# Side-chain choices for a minibinder against a colicin/pyocin immunity protein

Target, a betaproteobacterial colicin/pyocin immunity protein (possibly one domain of it): MNYLTYEAYLDEVTTLLTELYDLDDDAAIKLVMDAQEAEYFSPHDDHEEMRTLERAKEDAVALYQAKQNRNQTQHKQQLRVKGKKRT

Starting binder, 70 residues: SPMSEAERTRETVRRRFELARRLVAEAGRAPDELRELERLFEEFERSGGAPEAADAFKSQLFVILIKLRQ

Predicted structure:
Amino acid sequence: MNYLTYEAYLDEVTTLLTELYDLDDDAAIKLVMDAQEAEYFSPHDDHEEMRTLERAKEDAVALYQAKQNRNQTQHKQQLRVKGKKRT
Amino acid sequence: SPMSEAERTRETVRRRFELARRLVAEAGRAPDELRELERLFEEFERSGGAPEAADAFKSQLFVILIKLRQ
Repeated sequence: MNYLTYEAYLDEVTTLLTELYDLDDDAAIKLVMDAQEAEYFSPHDDHEEMRTLERAKEDAVALYQAKQNRNQTQHKQQLRVKGKKRT
Repeated sequence: SPMSEAERTRETVRRRFELARRLVAEAGRAPDELRELERLFEEFERSGGAPEAADAFKSQLFVILIKLRQ
């Protein structure tokens, strides 16, 4: 069984974010470390079998999508406040 | 033409090394962990960017990042 160490797993997710989504290192590290602090990766720390390359890609996609959803939600909320007059 | 993967990896490792040095200096913590990162960076450079050396460097980087957030 060739599971990544916990730290190598976080780095793999970070690297995938930079490669898949053109994020710079600061942005990718911030996403991963904020998720780490929010305990997103606690199951991965507890269960080495979760630390696979395939799951790292799934996590990179999920973290990026969550970031984009937060940006979209904030934009839509700003539009709803201003758009009360558009009907 | 696009940069080779080896060139991208070298640039990434160098950028992350400078980032780690800055973060450690700002925090005033993890000097031993940074010293280990420095050794792994030198090994990565000496190896001509070998994938195994890149992986070792990247793993140690996250040892530092986690420690600084504790």

The site on the target was mostly helical and rich in acids, including E7, D11, D25, D26, D34 and E37, with hydrophobic surface at L10, I29, V32 and M33. The binder's helix 1 presented R15, R16 and R22 to the aspartates, while its helix 3 contributed K58, F62, V63, L65, I66 and R69.

Every structure and binding outcome here was computed, and none came from an assay. Each candidate was built on the best design so far and compared with it. Substitutions always refer to the binder.

## The helix 3 face and the helix 1 arginines

The first candidate paired F62M with L65I, and the predicted call was flat binding. F62 had lain against the target's E7, L10, D11, T14, V32 and M33. Methionine kept all but T14 and V32, while I65 met I29 and M33 as leucine had. Other hydrophobic shapes apparently served here, but the starting design stayed.

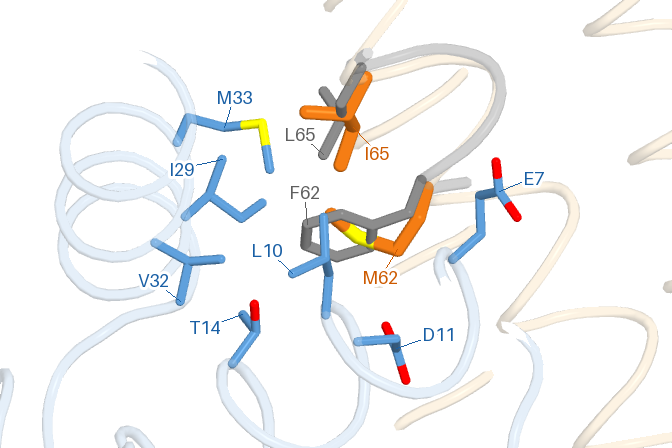
F62M and L65I near target L10, T14, I29 and M33, with old side chains gray, new ones orange and target residues blue. Each close-up shows one of several predicted models, with close polar atoms joined by dashes; a bond that most other predictions lack is treated as absent in the text.

Once R16M was introduced, the predicted interaction weakened sharply. The arginine had formed salt bridges to the target's D11 and D25 and a hydrogen bond to T15. With methionine, the binder could not be placed reliably. An uncharged chain of similar length was presumably a poor replacement between those carboxylates.

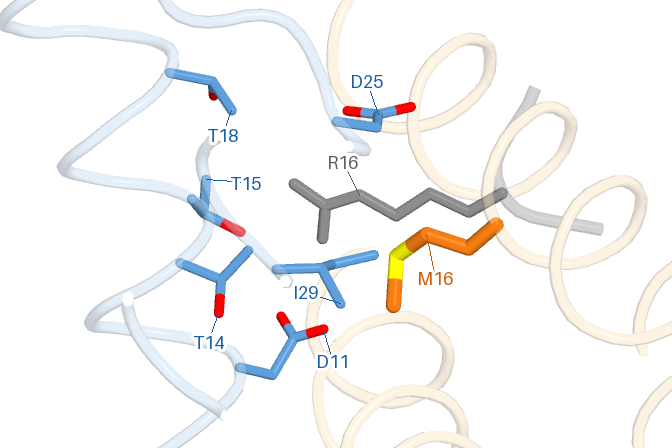
R16M laid onto the earlier pose, with target D11, T15 and D25.

According to the prediction, R69Y made the binder no better or worse at holding the target. Tyrosine still rested against the target's M33 but gave up the salt bridges to D34 and E37, suggesting that these mattered less than the ones R16 made. It was not kept.

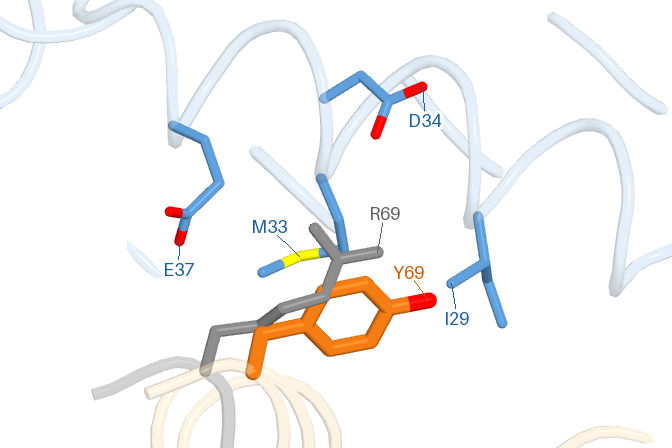
R69Y beside target M33, D34 and E37.

For R16M with K58M, the computed call was a steep drop in binding. K58 had leaned on the target's D11, so this candidate stripped positive charge from around that acid, and no trustworthy complex emerged. R16M had done as much alone, leaving the effect of K58M unknown.

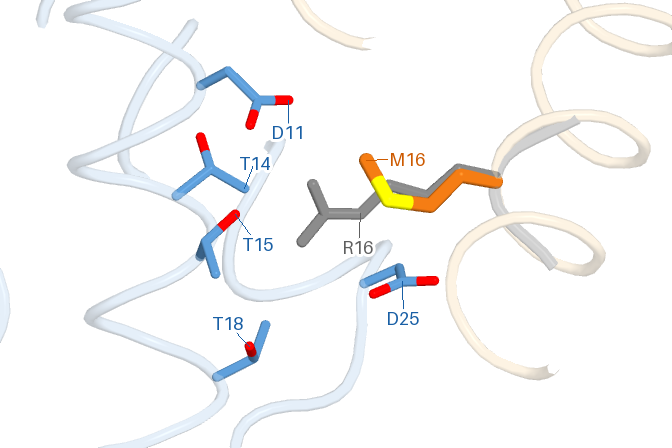
R16M overlaid on the earlier pose, near target D11, T15 and D25.

With R15E and S59F in place, the modelled interaction became far weaker. R15 had paired with the target's D25, and S59 had only grazed E7 and A8. The new arrangement was too uncertain to read. Glutamate could have repelled D25, or phenylalanine could have crowded the target, but the pair did not separate these possibilities.

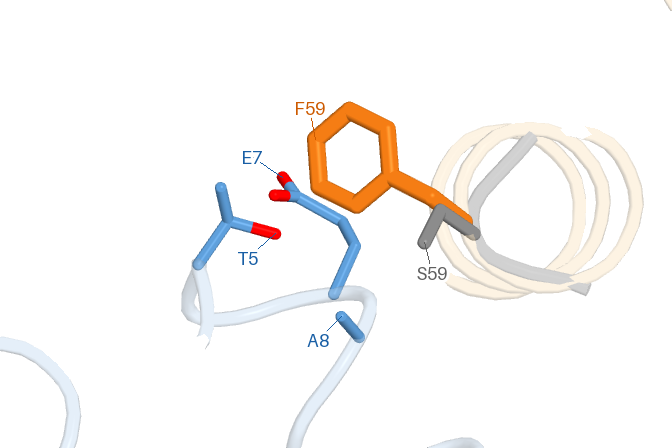
S59F superimposed on the earlier pose, with target T5, E7 and A8.

R16K left the binder's predicted hold about the same. Lysine retained the salt bridge to the target's D11 and the hydrogen bond to T15 but lost D25, while the binder's S59 gained a hydrogen bond to target T5. Set against methionine, this suggested that a positive, hydrogen-bonding tip was the main requirement. Arginine stayed.

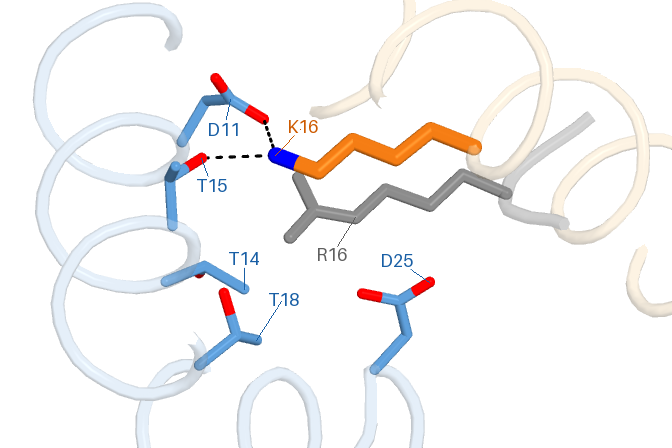
R16K among target D11, T15 and D25.

The predicted call for T12H with R15K was that binding went down. Position 12 traded a faint contact with the target's D25 for an equally faint one with T15. K15 merely brushed D25, where arginine had formed a salt bridge. Lysine's shorter reach was a plausible cause, though the histidine could also have contributed.

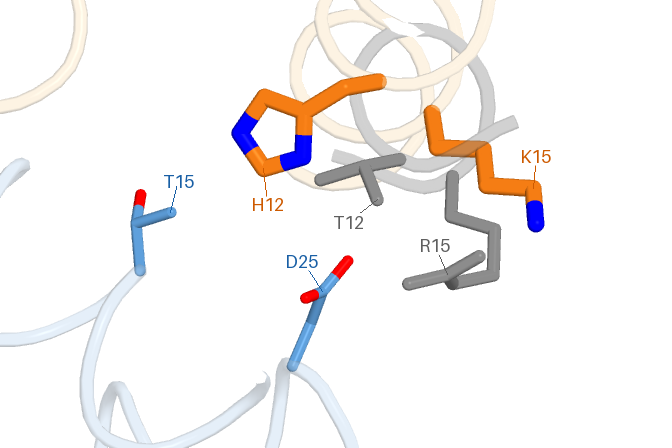
T12H and R15K near target T15 and D25.

## Around the target's aspartates and T14

Once L19V was introduced, the computed interaction strengthened. Leucine had skimmed the target's D26 and I29, and valine skimmed these and D25. The binder's R16 also shifted its nonpolar contact from target D25 to T15. A smaller side chain may have let helix 1 settle more comfortably, although such light contacts explained little. This became the best design so far.

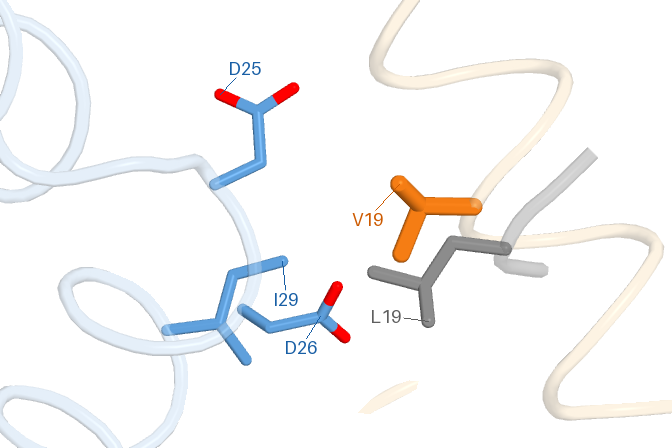
L19V facing target D25, D26 and I29.

R16K together with R22T was predicted to make the binder worse at holding the target. Lysine again kept the target's D11 and T15 while losing D25, and threonine dropped the salt bridge to D26. Because R16K had been tolerated earlier, suspicion fell on R22T, or on the combined loss of acidic partners.

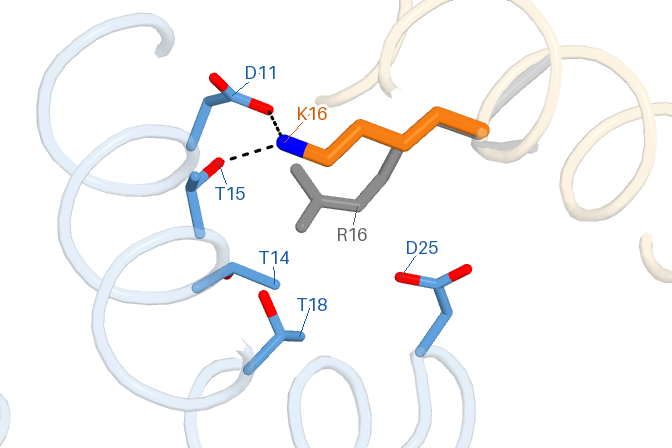
R16K with target D11, T14, T15 and D25.

For E33D with F62Y, the call was a predicted rise in binding. The binder's position 33, on helix 2, made no lasting contact with the target either way. Y62 kept the ring against the target's E7, L10, D11 and M33, reached V32, and hydrogen-bonded to T14. A hydroxyl seemed well suited to this partly polar patch, though neither substitution was tested alone. Both were carried forward.

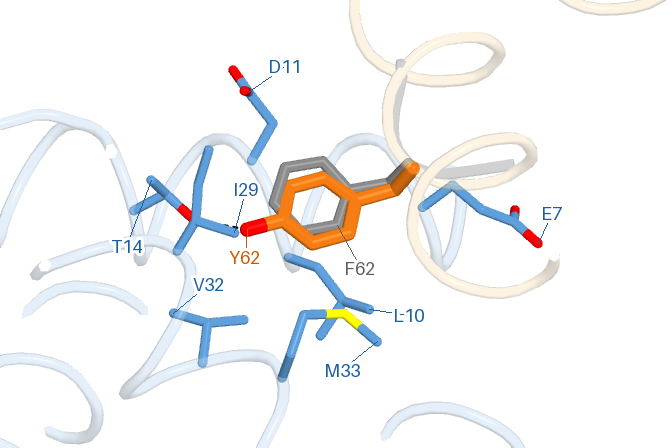
F62Y against target L10, D11, T14, V32 and M33.

After R15D and R69K went in, the modelled interaction weakened. D15 put a negative charge next to the target's D25, replacing a salt bridge with likely repulsion. K69 kept M33 and the bridge to E37 but lost D34. Since even tyrosine had been tolerated at 69, the charge reversal looked the likelier cause.

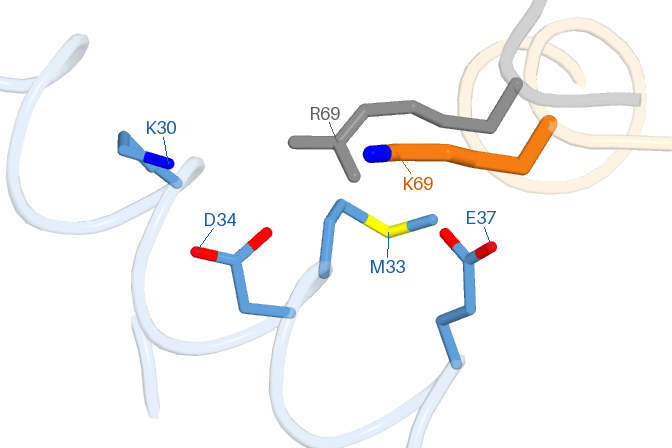
R69K near target M33, D34 and E37.

## The T5–E7 edge and the flanking salt bridges

According to the prediction, S59T with V63K made the binder better at holding the target. Threonine preserved serine's hydrogen bond to the target's T5 and added close contact with T5 and E7, plausibly through its extra methyl group. K63 lay against E7 as valine had. Its charge may have suited that acid, although no salt bridge appeared. The pair joined the best design so far.

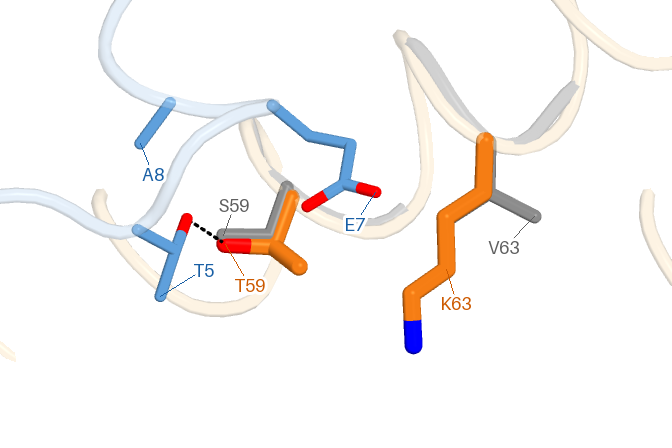
S59T and V63K beside target T5, E7 and A8.

The computed call for R16M with R69A was far weaker binding. These substitutions removed the groups that had paired with the target's D11 and D25 on helix 1's side and with D34 and E37 on helix 3's, and the binder found no dependable placement. The earlier improvements evidently could not offset this, and the share due to R69A remained unknown.

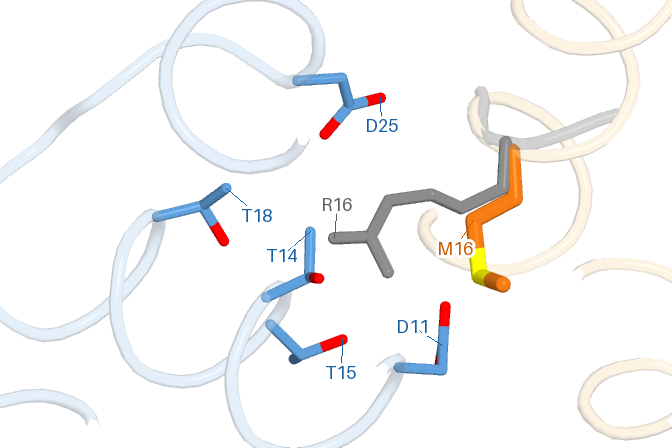
R16M placed on the earlier pose, with target D11, T15 and D25.

Once T59Y and L61H were introduced, the predicted interaction weakened greatly. Y59 still met the target's E7 but lost the hydrogen bond and snug fit at T5, and the binder's K63 came away from E7. Position 61 stayed marginal, grazing target I29 instead of D11. As with S59F, a ring at 59 may have been too bulky, though histidine might also have disturbed the binder's own core.

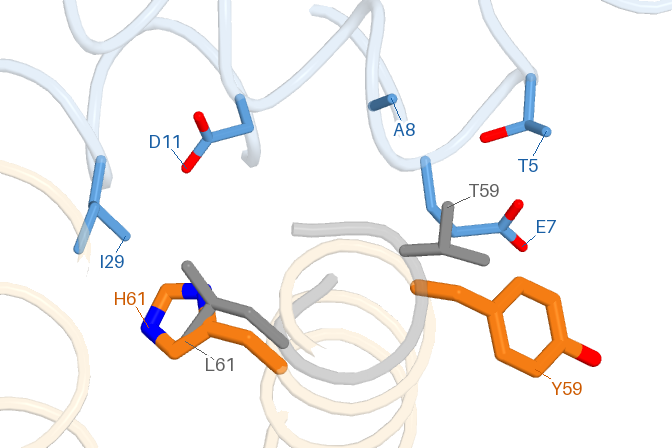
T59Y and L61H with target T5, E7, D11 and I29.

R22V with L61I left the binder with a poorer predicted hold. Valine could not maintain the salt bridge to the target's D26, I61 lost leucine's faint contact with D11, and the binder's T59 lost its hydrogen bond to target T5. Together with R22T, this pointed to a useful role for R22, although it was never changed alone.

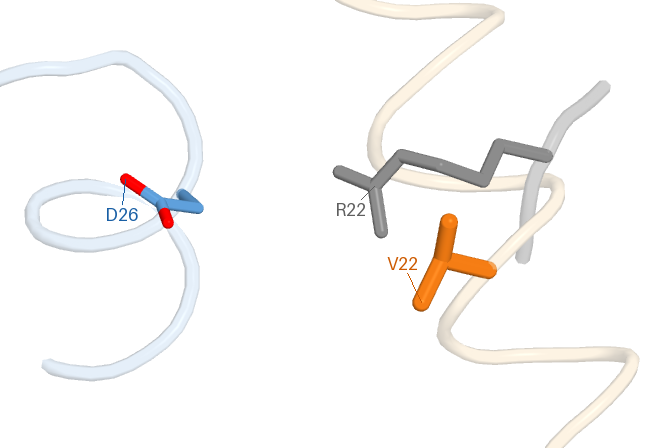
R22V opposite target D26.

## The central patch from L10 to M33

For R16H with Y62H, the predicted call was a large fall in binding. The original residues had both engaged the target's D11 and T14, with R16 extending to D25 and Y62 to M33. The candidate gave no credible binding geometry. Histidine, shorter than either and mostly uncharged at neutral pH, probably could not reproduce that network.

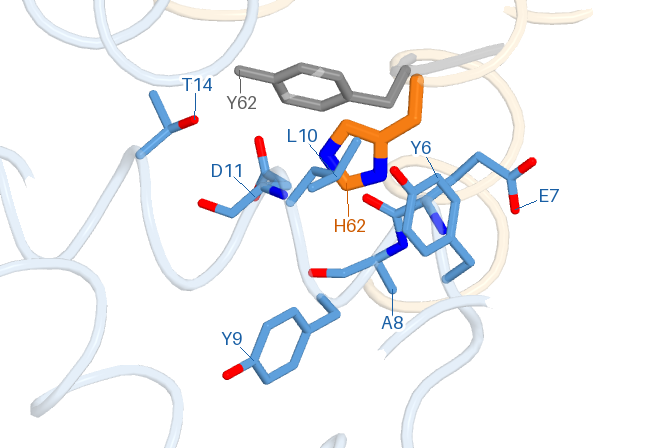
Y62H laid over the earlier pose, near target E7, L10, D11 and T14.

With L65M introduced, the modelled interaction persisted essentially unaltered. Leucine had been contacting the target's I29, and methionine reached M33 as well, while the binder's R16 lost contact with target T14. Position 65 seemed to accept various hydrophobic side chains, and leucine was retained.

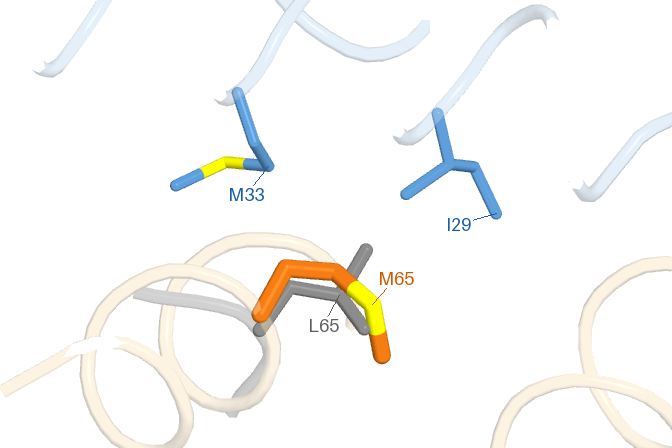
L65M beside target I29 and M33.

According to the prediction, K58F with Y62Q made the binder neither better nor worse at holding the target. Glutamine kept only the target's E7 and M33, giving up the T14 hydrogen bond. F58 added E7 to lysine's contacts with A8 and D11, and the binder's R8 formed new salt bridges to target E12 and E19. These gains may have offset the missing tyrosine. The pair was not adopted.

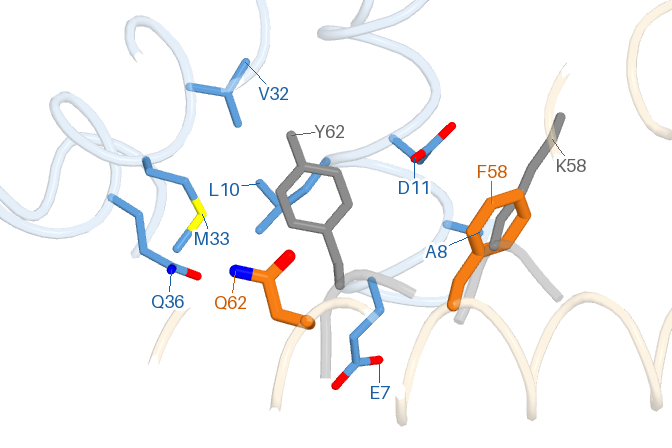
K58F and Y62Q among target E7, A8, D11 and M33.

The computed call for L61M with Y62R was a severe drop in binding. M61 made no persistent target contact, and R62 retained only the target's E7 and L10. The binder's T59 lost its hydrogen bond to target T5, and K63 lost E7. Binder R8 again paired with target E12 and E19, so those bridges did not guarantee compensation. A charged group probably suited this partly hydrophobic patch poorly, though L61M could have shared the blame.

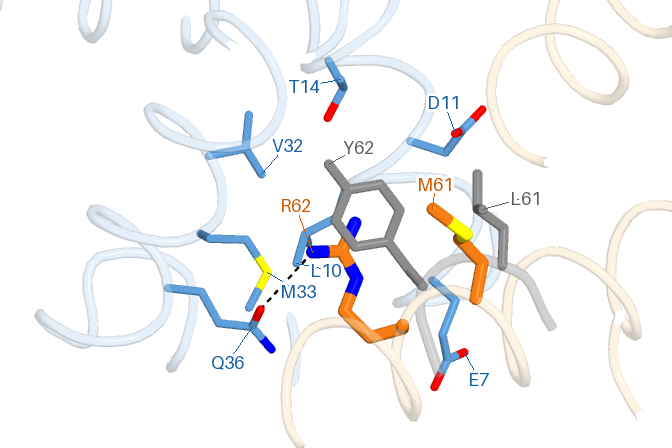
L61M and Y62R near target E7, L10, T14 and M33.

## What this target wants from a binder

The best design overall carried L19V, E33D, S59T, F62Y and V63K. It was predicted to bind far better than the starting design, with a confidently modelled interface.

Final binder: SPMSEAERTRETVRRRFEVARRLVAEAGRAPDDLRELERLFEEFERSGGAPEAADAFKTQLYKILIKLRQ

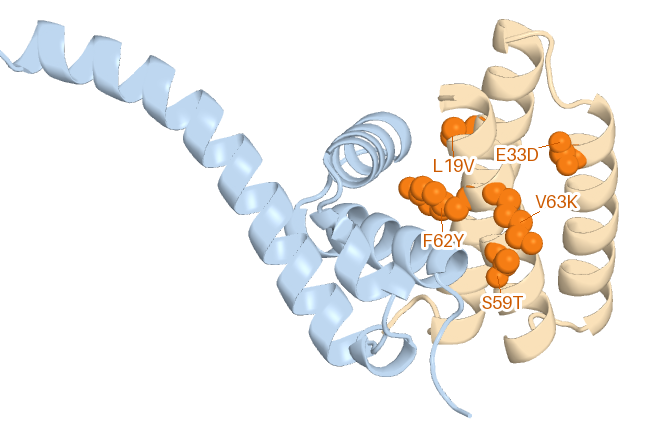
The final complex, with the target pale blue, the binder pale orange and side chains that differ from the start as orange spheres.

On the binder's helix 1, the predictions favored positive charge facing the target's aspartates. Position 16 had the clearest requirement: arginine, or lysine in the starting background, reaching the target's D11 and T15. Arginines at 15 and 22, paired with target D25 and D26, also appeared worth keeping, and valine was preferred to leucine at 19.

On helix 3, they favored tyrosine at 62, covering the target's L10 to M33 patch and hydrogen-bonding to T14, although methionine and glutamine were tolerated in particular combinations. A small hydroxyl-bearing residue at 59 suited target T5, with threonine there and lysine at 63 improving the prediction as a pair. Position 65 accepted several hydrophobic residues against target I29, and 69 could trade its charge for tyrosine.

The predictions argued most directly against losing the charge at 16. From combined substitutions, and so less certainly, they also disfavored acids at 15, short neutral residues at 22, aromatic rings at 59, histidine or arginine at 62, and replacing L61.